Designing a minibinder against BgtE-20101

BgtE-20101 is a protein of the powdery mildew fungus Blumeria graminis.

Target sequence: MKFLNVSLITTTLSLFTSFGAAQAGDEDIVVYDCFGTMFYLESVCQSALRAHQLGQTTINGYPTRYNAQGLNGPSPHKLFPMFPNVLVYGNQSRPKYFLIVDNDGYPQGMVHLYRETYHKCSRVDGQ

Starting binder, a helical design of 64 residues: MSLKEKLEEALENVIAKGSPSFMDEAEEILRKSNLSLEEKLKILMEEHREARRRIKEHRERQKQ

The predicted pose of the binder on its target:
Amino acid sequence: MKFLNVSLITTTLSLFTSFGAAQAGDEDIVVYDCFGTMFYLESVCQSALRAHQLGQTTINGYPTRYNAQGLNGPSPHKLFPMFPNVLVYGNQSRPKYFLIVDNDGYPQGMVHLYRETYHKCSRVDGQ
Amino acid sequence: MSLKEKLEEALENVIAKGSPSFMDEAEEILRKSNLSLEEKLKILMEEHREARRRIKEHRERQKQ
């Protein structure tokens, strides 16, 4: 049982170091789990703000209108790209993860685009 | 009640009563305020970090 102390910890840590220093402190809070890909509180909040501030302006076609059943918050909602190693979407191509932002600019979930279908991510922060 | 007092009460409810989500409770409080969206989201982030800190601190006290 003694090798469990060293090798497992190192391997697990390497999977999450793409965020750099963001994984170092107590303040790094996972909010969404998209089928094993984690998205964090600061990225979520800043991305919602950016999507709202863009208004009708878009970056590579985003934010884009999104309509689905069971959405919280006031409509209309929109999708804005999220990348696990990027604080706020800028110009990256082929996004697969999206933040749902309501009409007031609040984050209201995430979806993962897989095989042309949006799949709802889980919320992690104490629902 | 002031905004700060409302947010503190919501945080206490999450910690003590196991409310559904601090994000949802804080969001509801912030929607009713006259602050800008930028300030509202900044406060939401700060209050979540404080909630996480208090939950961690509570767990550490229970280990001793």

The site on the target is a largely nonpolar surface formed by Ile29, Val31, Leu41, Cys45, Leu49 and Tyr106, with charges at Glu42, Asp102, Asp104, Arg123 and Asp125. All structures and effects on binding here are computed rather than measured. Each variant is made from, and compared with, the best design so far, called the incumbent. Edited residues always belong to the binder.

1. The edit is Glu27 to Met. The glutamate lies against target Tyr106, hydrogen-bonds to Gln108 and sits near Asp102. With methionine in place, the target is predicted to be engaged better than by the starting design, and this variant becomes the incumbent. Met27 keeps the Tyr106 contact without the hydrogen bond. Relief of repulsion between two carboxylates probably outweighs that loss.

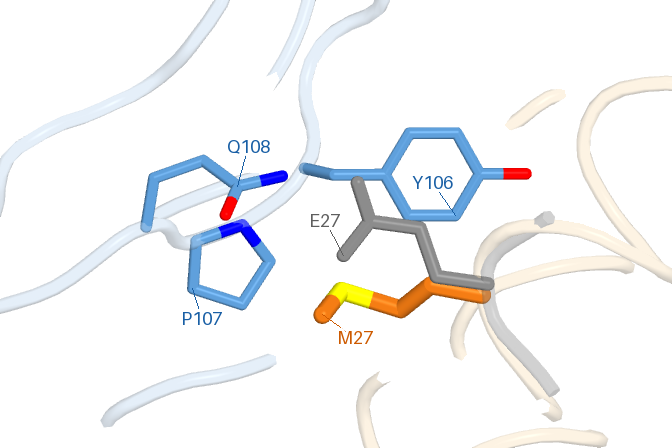
Glu27 (gray, overlaid on the new pose) to Met (orange), with target Tyr106, Pro107 and Gln108 in blue. Dashes in these pictures mark polar contacts in a single prediction; the discussion ignores those that don't recur across predictions.

2. The edits are Lys40 to Arg and Arg49 to Gln. Lys40 grazes target Tyr106, while Arg49 touches Ile29 and forms a salt bridge with Glu42. This variant may well bind less tightly than the incumbent, by prediction, and is dropped. Arg40 rests on target Tyr106 and Gln49 keeps Ile29, but the salt bridge and two packing contacts elsewhere disappear. Those losses may matter in this background, though neither edit is isolated.

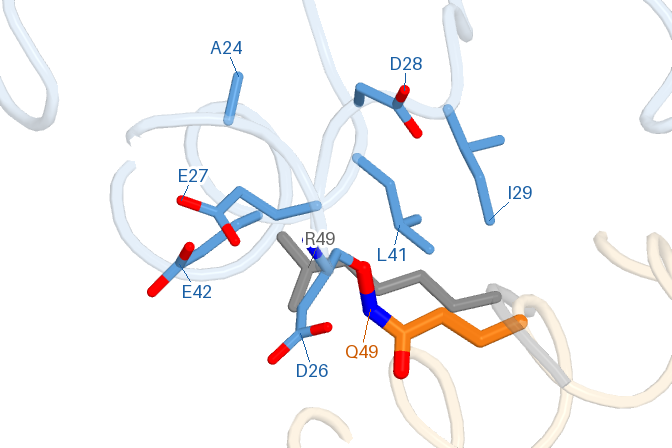
Arg49 to Gln, near target Ile29, Leu41 and Glu42.

3. The edits are Leu3 to Val, Met23 to Lys, Met27 to Leu and Ile43 to Asn. Only the methionines make steady contacts, with target Val31 and Tyr106 respectively. The variant is predicted to bind far worse, and no reliable complex emerges. A charge beside nonpolar Val31 is one plausible cause.

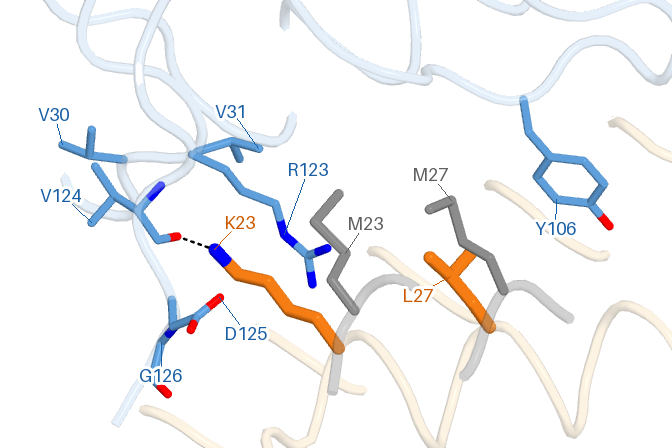
Met23 to Lys and Met27 to Leu, with target Val31, Tyr106 and Arg123.

4. This variant combines Leu3 to Asp, Leu30 to Asn, Leu37 to Phe and Leu44 to Asn. Leu37 sits against target Leu49, His52 and Gly105, Leu30 and Leu44 skim Tyr106 and Cys45, and Leu3 has no steady partner. With these edits in place, predicted engagement is far worse, and the pose is uncertain. Turning three leucines polar may undermine the binder's own core.

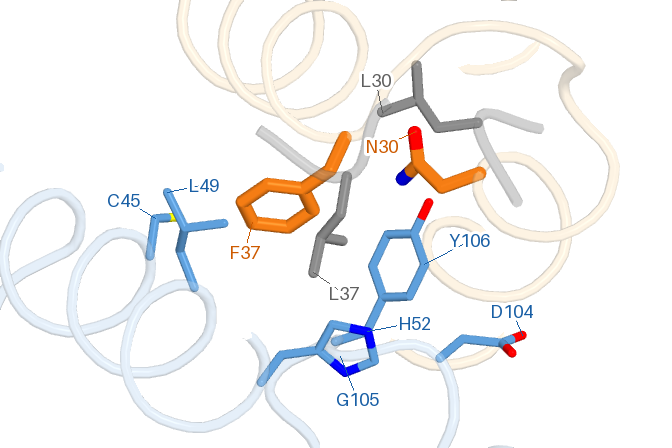
Leu37 to Phe and Leu30 to Asn, overlaid on the earlier pose, with target Leu49, His52 and Tyr106.

5. The edits are Leu37 to Pro and Met45 to Leu. Leu37 meets target Leu49, His52 and Gly105, and Met45 meets target Leu41 and Glu42. The variant is expected to bind far less tightly than the incumbent. Of those partners, Pro37 keeps only His52 and Leu45 only Glu42. Lost nonpolar packing is a likely cause, and proline may also disturb the helix.

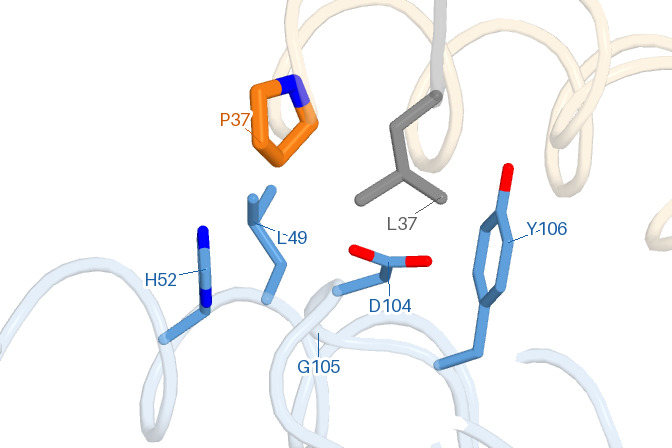
Leu37 to Pro, beside target Leu49, His52 and Gly105.

6. Arg49 to Gln is now paired with Arg52 to Val. Both arginines touch target Ile29, and Arg49 also bridges to Glu42. The variant binds better in the prediction and becomes the incumbent. Both new residues keep target Ile29, and Val52 adds Gly126. The Glu42 salt bridge thus appears dispensable here. A compact nonpolar valine may suit this patch, although it is not tested alone.

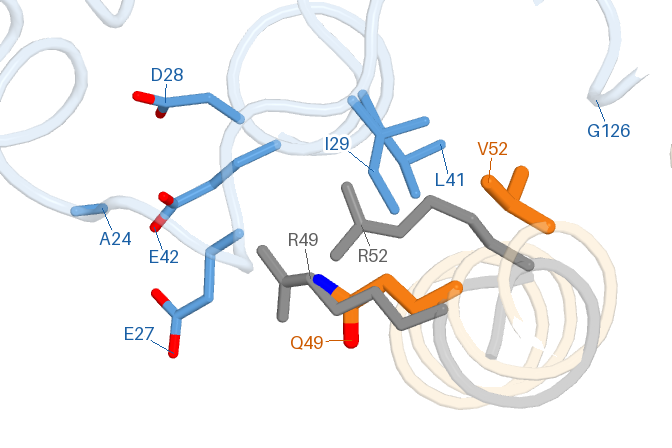
Arg49 to Gln and Arg52 to Val, with target Ile29, Glu42 and Gly126.

7. The edits are Ser21 to Arg, Leu41 to Met, Met45 to Gly and Val52 to Ile. Ser21 brushes target Arg123 and Asp125, and binder Leu41 covers target Ala48, Leu49 and Tyr106. Met45 meets target Leu41 and Glu42, and Val52 meets target Ile29 and Gly126. With these in place, modelled engagement is far worse, without a dependable pose. Glycine is a reasonable suspect, since it removes a packing side chain and destabilizes helices.

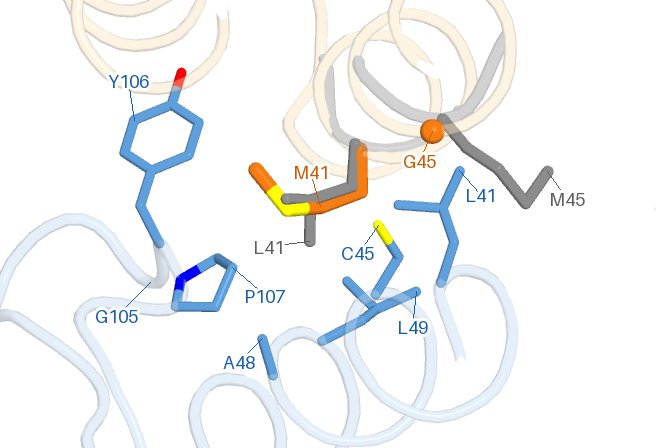
Leu41 to Met and Met45 to Gly, overlaid on the earlier pose, with target Leu41, Leu49 and Tyr106.

8. Pro20 to Leu alters a loop residue that just reaches target Asp125. Taken alone, this edit may well loosen binding, according to the prediction. Leu20 makes the same marginal contact, and the binder shifts on the target. The contacts do not explain the result.

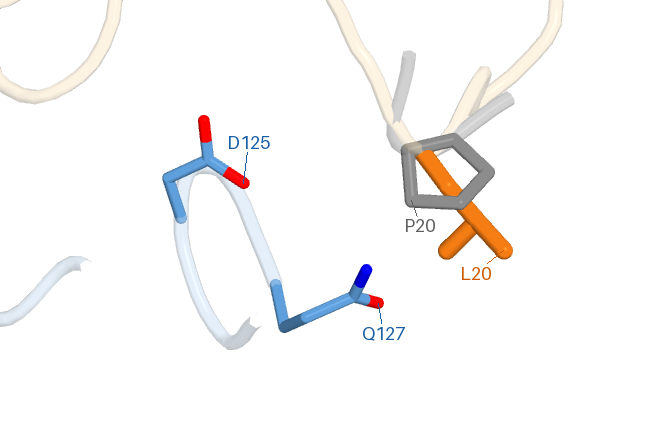
Pro20 to Leu, near target Asp125 and Gln127.

9. The edits are Leu37 to Ile and Met45 to Phe. Leu37 contacts target Leu49, His52 and Gly105, and Met45 contacts target Leu41 and Glu42. The variant is predicted to bind about as well, so the incumbent stays. Ile37 trades target Leu49 for Tyr106, while Phe45 adds target Cys45. These substantial nonpolar side chains probably preserve the overall packing.

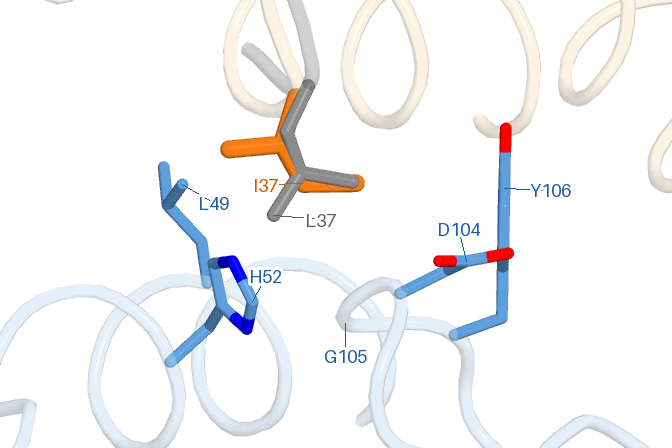
Leu37 to Ile, with target Leu49, His52 and Tyr106.

10. Leu30 to Tyr replaces a residue in glancing contact with target Tyr106. With tyrosine in place, the target is predicted to be engaged far worse, and the binder cannot be placed reliably. Since the leucine offers the target so little, the larger ring may be crowding the interface or the binder's own helices.

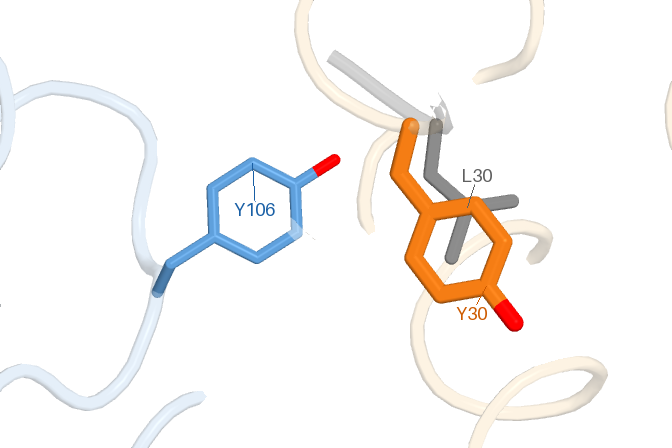
Leu30 to Tyr, overlaid on the earlier pose, beside target Tyr106.

11. The edits are Arg31 to Lys, Met45 to Leu, His48 to Phe and Arg59 to Leu. Arg31 forms salt bridges with target Asp102 and Asp104, touches Pro74 and Tyr106, and makes a backbone hydrogen bond with Tyr106. Met45 meets target Leu41 and Glu42, His48 meets target Leu41, and Arg59 skims target Gly126 and Gln127. The variant is expected to bind far less tightly. In a shifted pose, Lys31 retains only packing against Tyr106. Leu45 keeps both partners, Phe48 adds target Phe19 and Ile29, and Leu59 grazes target Ile9 and Leu13. The lost bridges may be the main cost, as lysine lacks arginine's broad, branched tip.

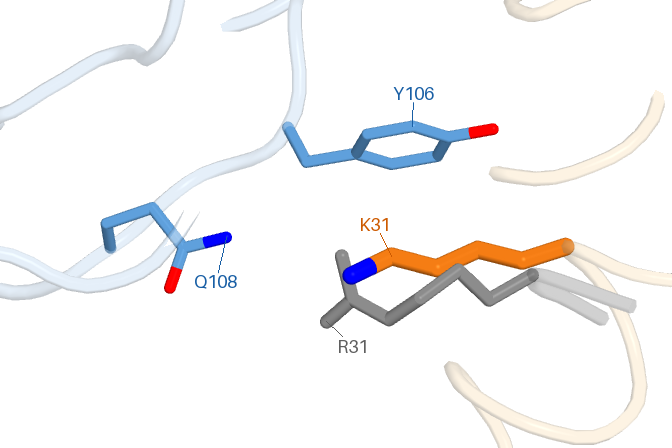
Arg31 to Lys, with the old binder overlaid on the new pose, near target Tyr106 and Gln108.

12. This variant combines Ser21 to Glu, Arg31 to Lys, Leu37 to Pro and Glu38 to Lys. Ser21 brushes target Arg123 and Asp125, Arg31 bridges target Asp102 and Asp104, and Leu37 and Glu38 share target Leu49. It binds far worse in the prediction, with no trustworthy pose. Lys31 and Pro37 each appear in an earlier large loss, which suggests but does not establish their role.

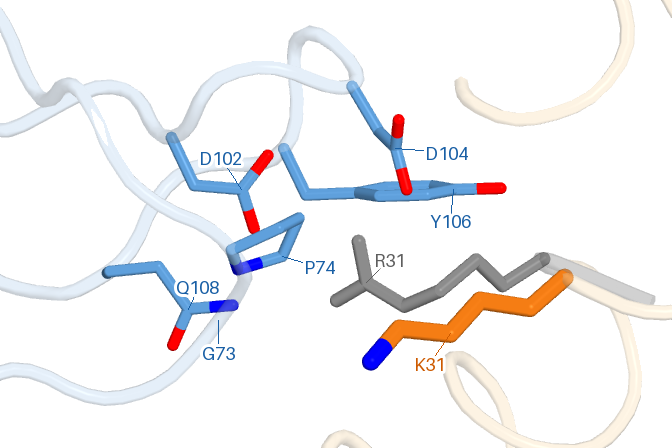
Arg31 to Lys, overlaid on the earlier pose, with target Asp102, Asp104 and Tyr106.

13. The edits are Pro20 to Tyr and Arg59 to Leu. Pro20 lightly touches target Asp125, as Arg59 does target Gly126 and Gln127. With both in place, computed engagement is far worse. Tyr20 lies against Asp125, and Leu59 has no steady partner. These modest contact changes leave the large loss unexplained.

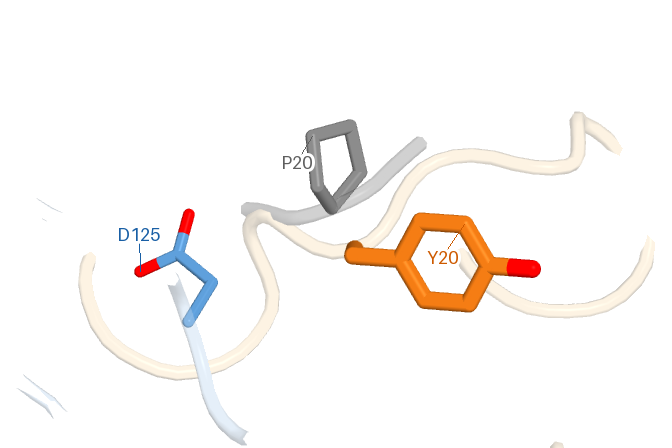
Pro20 to Tyr, with the old binder overlaid on the new pose, beside target Asp125.

14. The edits are Lys17 to Glu, Pro20 to Lys, Lys40 to Arg and His48 to Met. Lys17 has no steady partner, Pro20 grazes target Asp125, Lys40 rests on target Tyr106, and His48 on target Leu41. By prediction, the variant may well bind more tightly, and it becomes the incumbent. Glu17 and Lys20 make no steady contact, and Arg40 only skims Tyr106. Met48 spans target Ile29, Leu41 and Asp125. Binder Ser21 gains a hydrogen bond to Asp125, and binder Leu41 and Met45 reach target Cys45. Flexible methionine plausibly improves the fit, but no edit is isolated.

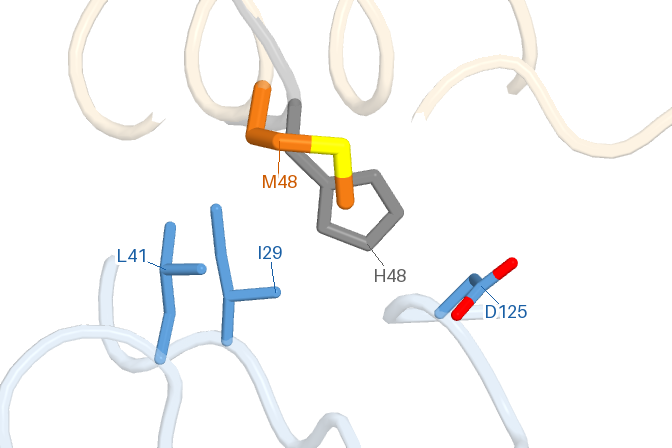
His48 to Met, with target Ile29, Leu41 and Asp125.

15. The edits are Met27 to Arg and Met48 to Phe. Met27 covers target Tyr106 and Pro107, and Met48 covers target Ile29, Leu41 and Asp125. The variant is predicted to bind far worse, and its placement is unresolved. Arginine may bury a charge near target Arg123, and rigid phenylalanine may fit less readily than methionine.

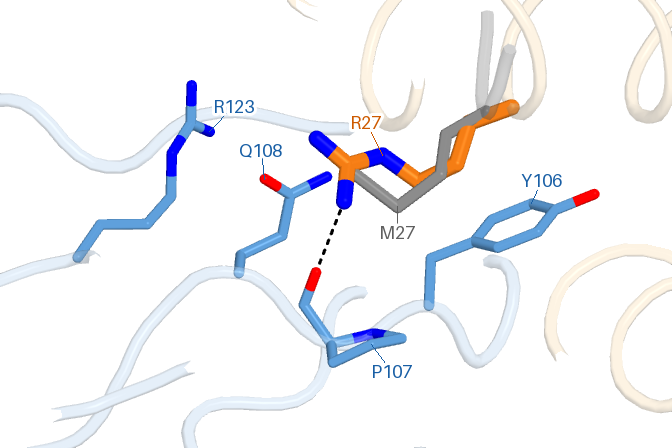
Met27 to Arg, near target Tyr106, Pro107 and Arg123.

16. The edits are Met23 to Val, Met27 to Tyr, Arg31 to Tyr and Glu46 to Leu. Met23 touches target Val31, Met27 covers target Tyr106 and Pro107, Arg31 bridges target Asp102 and Asp104, and Glu46 has no steady partner. With these in place, predicted engagement is far worse, with no credible pose. Tyrosine cannot replace the salt bridges, which likely contributes.

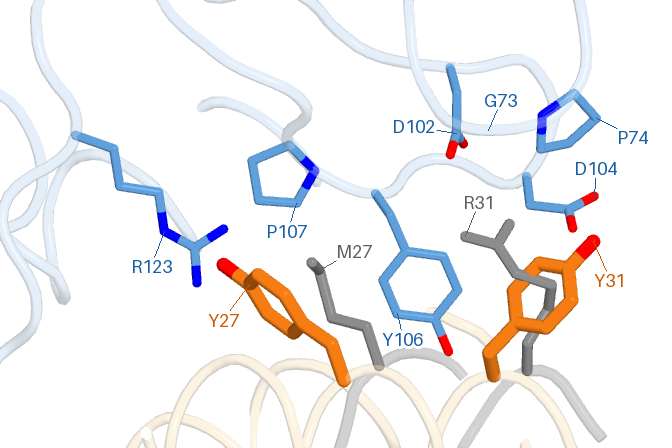
Arg31 to Tyr and Met27 to Tyr, with target Asp102, Asp104 and Tyr106.

The best design is variant 14, predicted to bind far better than the start, with a confidently modelled interface. It carries Lys17 to Glu, Pro20 to Lys, Glu27 to Met, Lys40 to Arg, His48 to Met, Arg49 to Gln and Arg52 to Val.

Final sequence: MSLKEKLEEALENVIAEGSKSFMDEAMEILRKSNLSLEERLKILMEEMQEAVRRIKEHRERQKQ

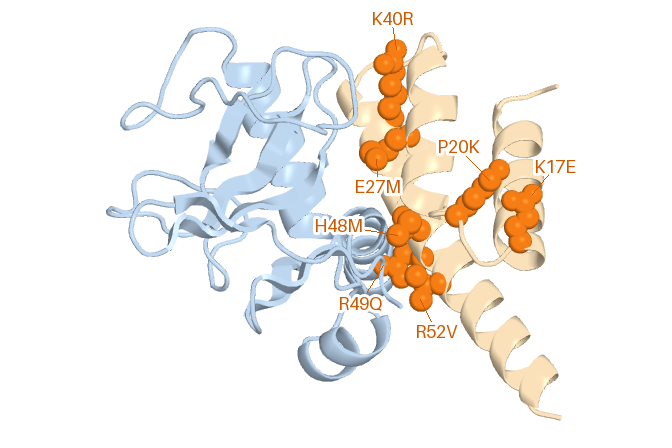
The final complex, with the target pale blue, the binder pale orange and side chains that differ from the start as orange spheres.

The predictions favor a broad nonpolar binder face. Met23 covers target Val31, Met27 covers target Tyr106 and Pro107, and binder Leu37 and Leu41 cover target Leu49 and Tyr106. Binder Met45, Met48 and Val52 extend this face across target Cys45, Leu41 and Ile29. Isoleucine at binder position 37 and phenylalanine at 45 are tolerated together.

Around that face, they favor complementary polar groups: binder Arg31 for target Asp102 and Asp104, binder Asp24 for target Arg123, and binder Ser21 for target Asp125. Neutral Gln49 suffices, hydrogen-bonding to the backbone of target Glu27.

Single edits argue against glutamate at binder position 27, tyrosine at 30 and leucine at 20. Combined edits argue, less directly, against positive charge at 23 or 27, replacing Arg31, proline at 37, glycine or leucine at 45, phenylalanine at 48, and polar substitutes for the binder's helical leucines.